Client: What stands out at this site on the target, the deazaflavin-dependent nitroreductase from Actinomycetes?

Consultant: A loop methionine, whose greasy side chain and polar backbone offer two kinds of contact. All structures and binding effects here are computed, not measured.

Client: The target sequence is: MTTEQRNALNQQVIDQFREQGGTGPIGEMMHADRMVLLTHTGARTGTRRTTPMGFWRLDGDRVCVVASNMGAVHAPDWYHNVVAHPEVTVELGAERYAATAVPVTGAERDRLWAELLTAAPFFADHEKQAGRTIPLVELRRRP

The starting 66-residue minibinder is: MELSREELIREIMQKFRKFYKNVDSETLRAFLEEVEKRLRKMSTSHLRSIREELRKGYFPDIDFDN

In the first trial, is Y20I+E53Y harmful or helpful to the complex?

Consultant: Harmful, by prediction. Binder position 20, in helix 1, moves from target Leu9 to Gln12 and Val13. In helix 3, Tyr53 reaches target Met70 and Phe123 but loses glutamate's hydrogen bond to His126. Either change could be responsible.

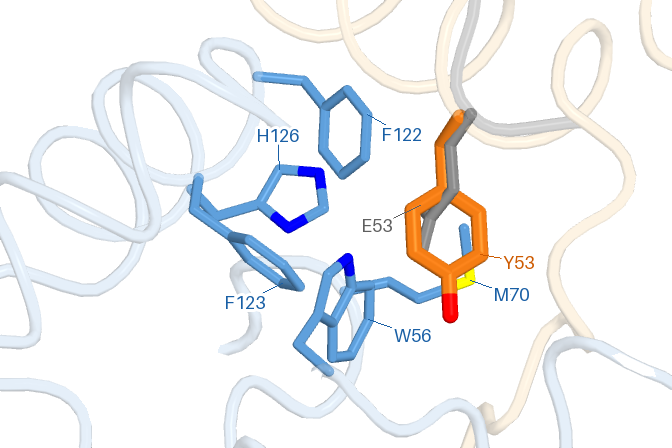
E53Y beside target Met70, Phe122, Phe123 and His126, with the old side chain gray, the new one orange and target residues blue. Each close-up shows one of several predicted models, with close polar atoms joined by dashes; the text follows the consensus of the predictions, so the two can differ.

Client: How does I62T alter recognition of the target?

Consultant: Predicted recognition worsens. Ile62, in the binder's closing loop, rests against target Met70, while the smaller, polar threonine finds no lasting partner. Binder Asp61 also loses backbone bonds to target Ser68 and Asn69, so isoleucine probably helps seat this loop.

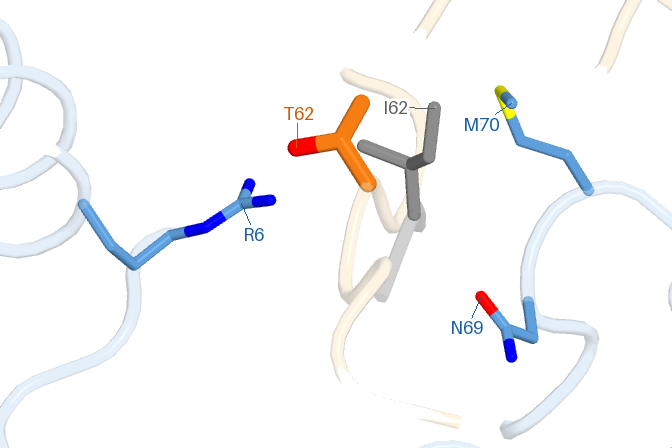
I62T beside target Asn69 and Met70.

Client: Can H46Q be regarded as beneficial?

Consultant: No, it is predicted to be detrimental. In binder helix 3, glutamine keeps histidine's hydrogen bond to target Gln129 but loses the Met70 backbone bond and the Gly71 contact. Polarity alone seems insufficient without the right geometry.

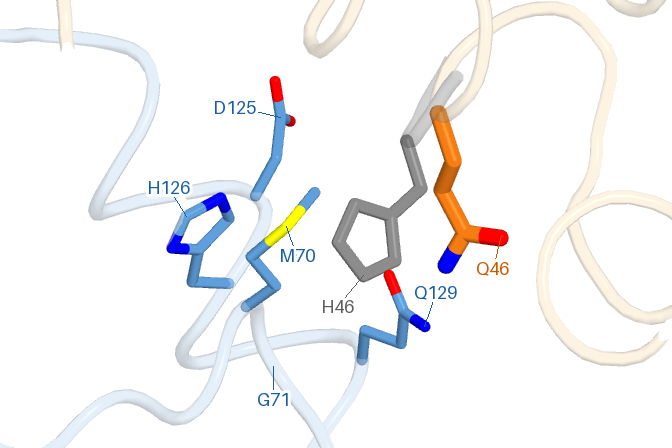
H46Q beside target Met70, Gly71 and Gln129.

Client: Does E34K+I62R harm or help?

Consultant: It harms the modelled complex. In binder helix 2, Lys34 still touches target Met1 but loses glutamate's bond to its backbone. Binder Arg62 only grazes target Asn69 and Met70, again giving up isoleucine's hydrophobic contact.

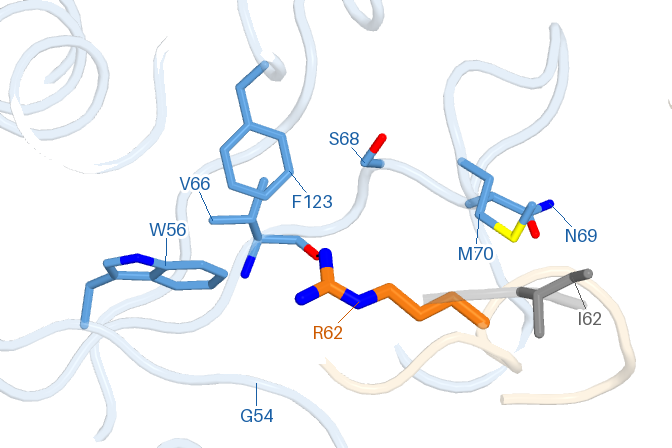
I62R beside target Ser68, Asn69 and Met70.

Client: What does K15Q+F19Y do to recognition?

Consultant: It is essentially unchanged in the prediction, so neither change is kept. In binder helix 1, position 15 still meets target Met29. Tyr19 retains target Met29 and Met30 but loses Val13, Ile26 and a backbone bond to Gln12. New contacts, including binder Phe16 with target Met70, may compensate.

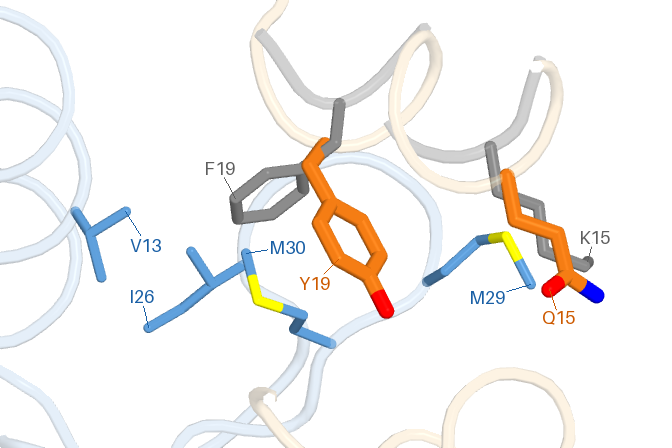
F19Y and K15Q beside target Val13, Ile26, Met29 and Met30.

Client: Is H46N+F59K beneficial?

Consultant: No, it is computed to be inconsequential, and is set aside. Binder Asn46 keeps the bond to target Met70's backbone and adds bonds to His126. Binder Lys59 loses target Val13 and brings a charge among the hydrophobic Met30, Met35 and Pro52. A gain and a loss may be cancelling.

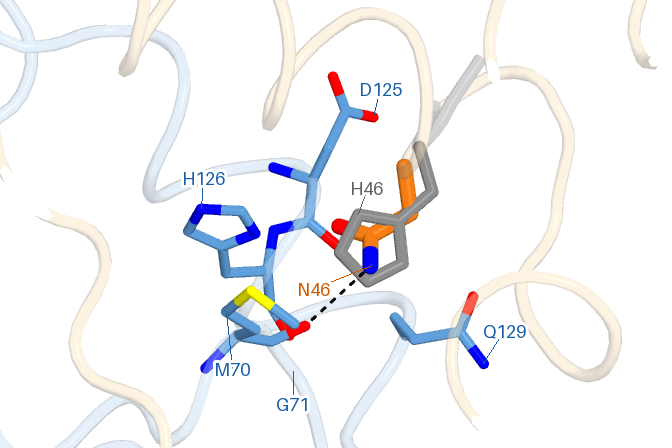
H46N beside target Met70, His126 and Gln129.

Client: Is E53K+Y58H harmful or helpful?

Consultant: The prediction says harmful. Binder Lys53 stays against target Phe122 and His126 but, like tyrosine earlier, loses the His126 hydrogen bond. In the binder's loop, the smaller His58 keeps target Trp56 and Phe122 but loses Arg34. Either loss could matter.

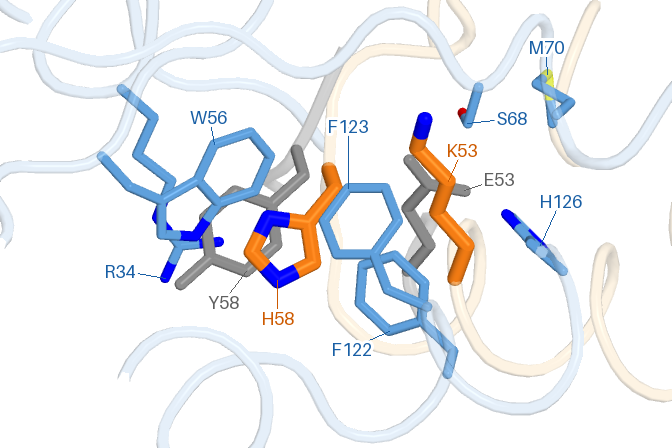
Y58H and E53K beside target Arg34, Trp56, Phe122 and His126.

Client: How does Y20Q+E34L affect recognition?

Consultant: Modelled recognition worsens. Binder Gln20 adds hydrogen bonds to target Gln12 and the Leu9 backbone, while binder Leu34 cannot bond to target Met1 and scarcely reaches it. Extra hydrogen bonds need not pay, since polar groups must shed water to form them.

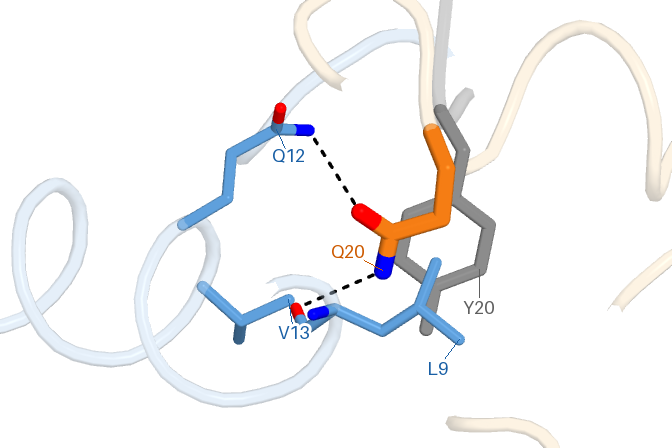
Y20Q beside target Leu9, Gln12 and Val13.

Client: Does Y20N+E34S+I62P benefit engagement?

Consultant: No, the expected effect is detrimental. Binder Asn20 still touches target Leu9, but Ser34 lets go of target Met1, and Pro62 trades target Met70 for Thr51. The last resembles the earlier losses at position 62, though this trial cannot apportion blame.

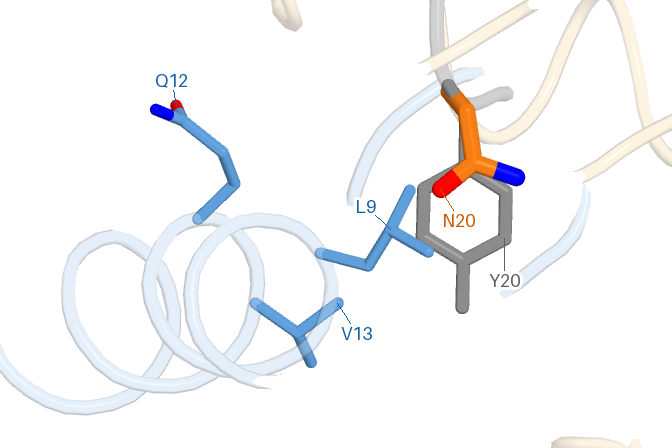
Y20N beside target Leu9, Gln12 and Val13.

Client: Does K56Q+F59I hurt or help the complex?

Consultant: It is predicted to help, and this becomes the working design. Binder position 56 bonds to target Arg34 through its backbone either way, though glutamine removes a positive charge near that arginine. Binder Ile59 keeps phenylalanine's target partners, Val13, Met30, Met35 and Pro52, and adds Met53. A branched hydrophobe plausibly suits this greasy patch, but the changes share the credit.

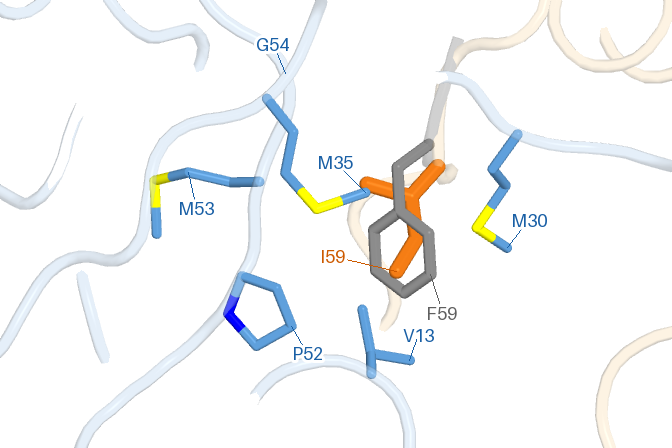
F59I beside target Val13, Met30, Met35, Pro52 and Met53.

Client: On that background, how does H46N alter recognition?

Consultant: Predicted recognition improves, and the change joins the working design. Here binder His46 touches target His126 and Gln129 but lacks the Met70 backbone bond. Asparagine restores it and adds one to the His126 backbone. Its short amide apparently bridges these residues where the longer glutamine does not, and Lys59 may have masked that benefit earlier.

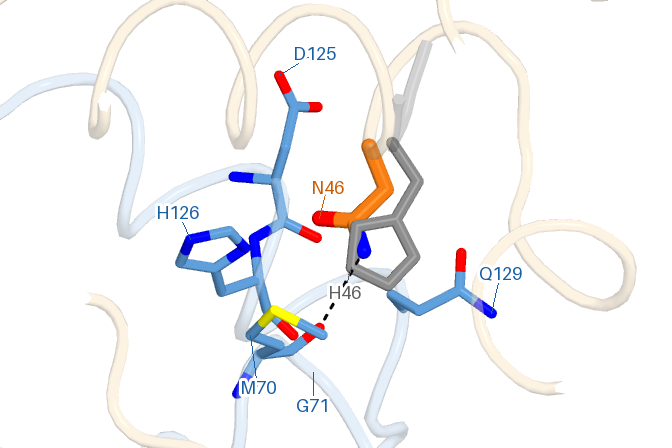
H46N beside target Met70, His126 and Gln129.

Client: Can F16Y+G57I be called beneficial?

Consultant: No, it is computed to be detrimental. Binder Phe16 just brushes target Met29, and tyrosine makes no lasting contact. Binder Ile57 reaches target Met30, Met35 and Met53, but glycine's backbone bond to target His31 disappears and the binder shifts position. The loop may need glycine's small size or flexibility.

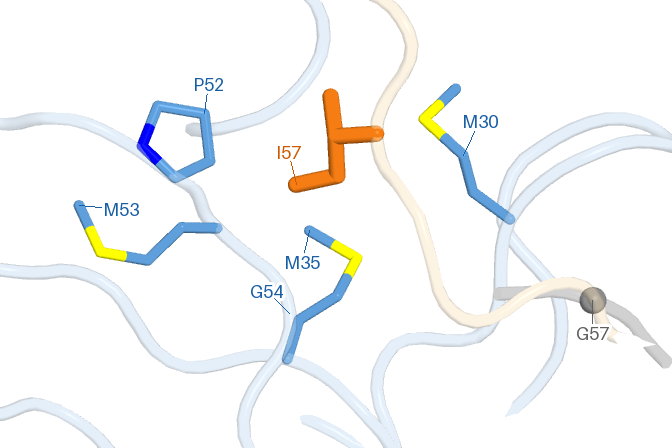
G57I beside target Met30, Met35 and Met53, with the old binder laid onto the new pose.

Client: Is K15E harmful or helpful?

Consultant: Neither; it is roughly neutral in the prediction and is not kept. Lysine and glutamate at binder position 15 both lie against target Met29, suggesting that this contact depends little on charge.

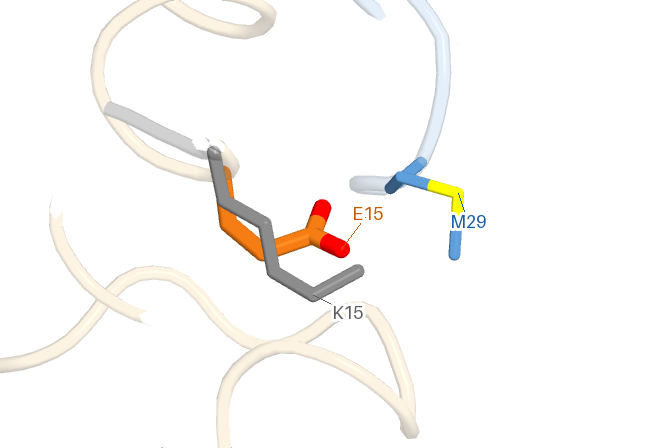
K15E beside target Met29.

Client: How does recognition respond to V23K+M42A?

Consultant: It is expected to stay about the same, so the working design stands. In the binder's loops, Lys23 keeps valine's contacts with target Leu9 and Gln12 and adds hydrogen bonds to Gln12 and the Ala8 backbone. Ala42 loses target Met70 and most of its Gln129 contact. These effects may offset each other.

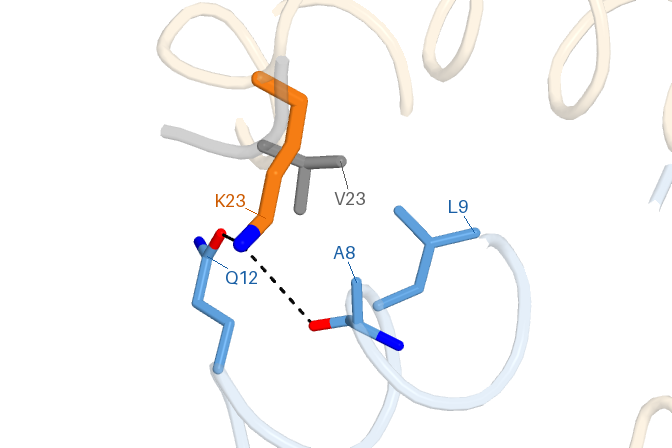
V23K beside target Ala8, Leu9 and Gln12.

Client: Is V23Y+I50Y+Y58F beneficial for engagement?

Consultant: No, it is predicted to be strongly detrimental. Binder Tyr23 gains bonds to the backbone of target Ala8 and Leu9. However, Tyr50 keeps target Met70 while losing His126, and Phe58, lacking a hydroxyl, loses the hydrogen bond to target Trp56 present in the working design. Binder Glu53 also loses its bond to target His126. Extra bulk at position 50 may disturb helix 3, but no change is isolated.

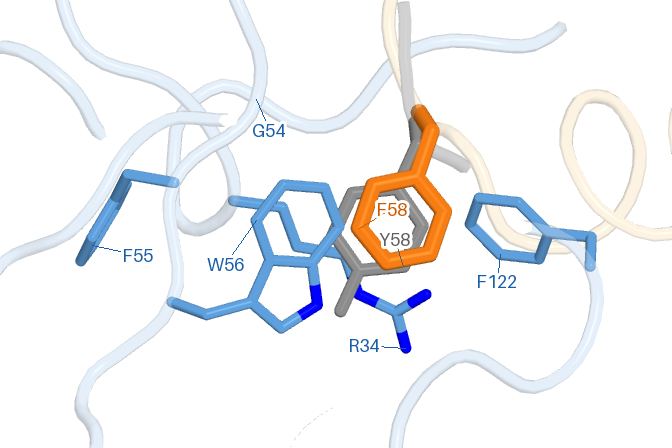
Y58F beside target Arg34, Trp56 and Phe122.

Client: Does F19L+F31A+L54I harm or help?

Consultant: It helps the modelled complex, and all three changes are carried forward. Binder Leu19 keeps target Gln12, Val13 and Met30 but loses Ile26. Ala31 still touches target Met1 and Leu9, and Ile54 settles against target Met30, which leucine only skims. Binder Lys15 gains a salt bridge to target Glu28, while Glu34 leaves target Met1. Smaller side chains may let the helices settle better, though the credit cannot be divided.

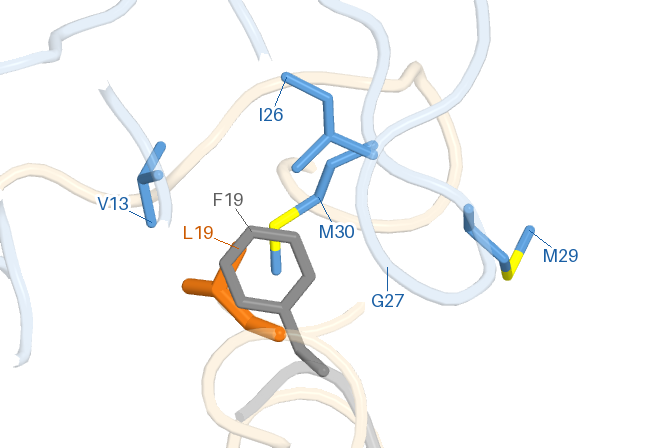
F19L beside target Val13, Ile26 and Met30.

Client: How does S43T alter recognition?

Consultant: Predicted recognition is unchanged, and serine stays. Both residues, just before binder helix 3, bond to target Gln129 through backbone and side chain. The extra methyl appears to add nothing.

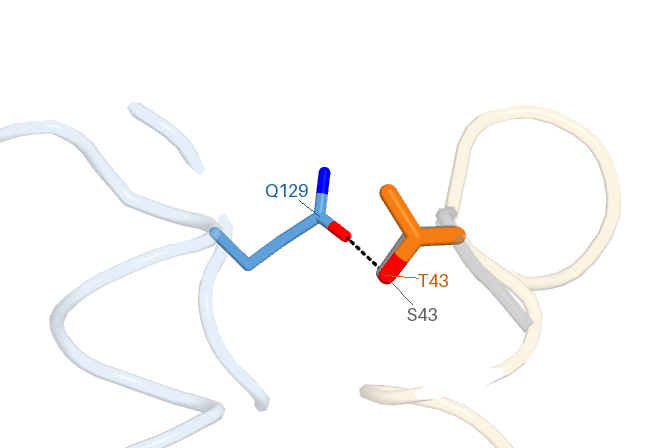
S43T beside target Gln129.

Client: Which design is best overall?

Consultant: The one carrying F19L+F31A+H46N+L54I+K56Q+F59I. It is predicted to be far better than the start, with a confidently modelled interface.

Its sequence is: MELSREELIREIMQKFRKLYKNVDSETLRAALEEVEKRLRKMSTSNLRSIREEIRQGYIPDIDFDN

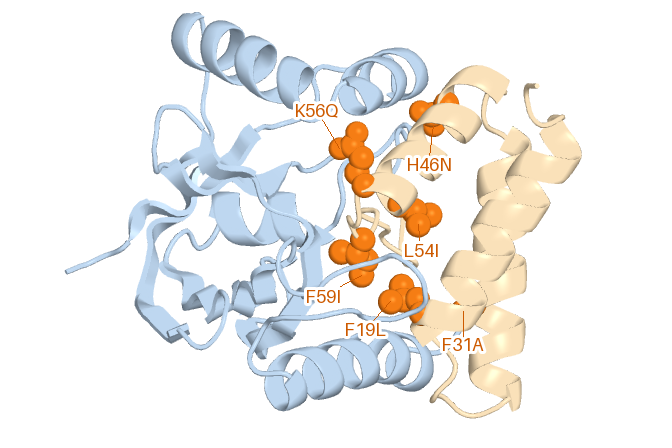
The whole final complex, with the target pale blue, the binder pale orange and side chains that differ from the start as orange spheres.

Client: What does this target want from a binder?

Consultant: The predictions favor hydrophobic cover for target Met70, from binder Ile62, Ile50 and Pro60, with Asp61 bonding to the nearby target backbone. They favor a short amide at binder position 46, linking target Met70 and His126. These are the clearest lessons, since positions 46 and 62 are each changed alone.

More tentatively, they favor aliphatic side chains at binder positions 19, 54 and 59 around target Met30, alanine at 31 and glutamine at 56. They also favor keeping binder Glu53 for target His126, Tyr58 for target Trp56 and Arg34, and Gly57 for target His31. Binder position 15 tolerates either charge, and 43 accepts serine or threonine.

They disfavor threonine or other replacements at binder position 62 that release target Met70, and glutamine at 46. Bulk at 50 or 57 and replacement of Tyr20 or Glu34 also appear unfavorable, though only alongside other changes. Throughout, the predictions favor well-placed contacts over simply adding more.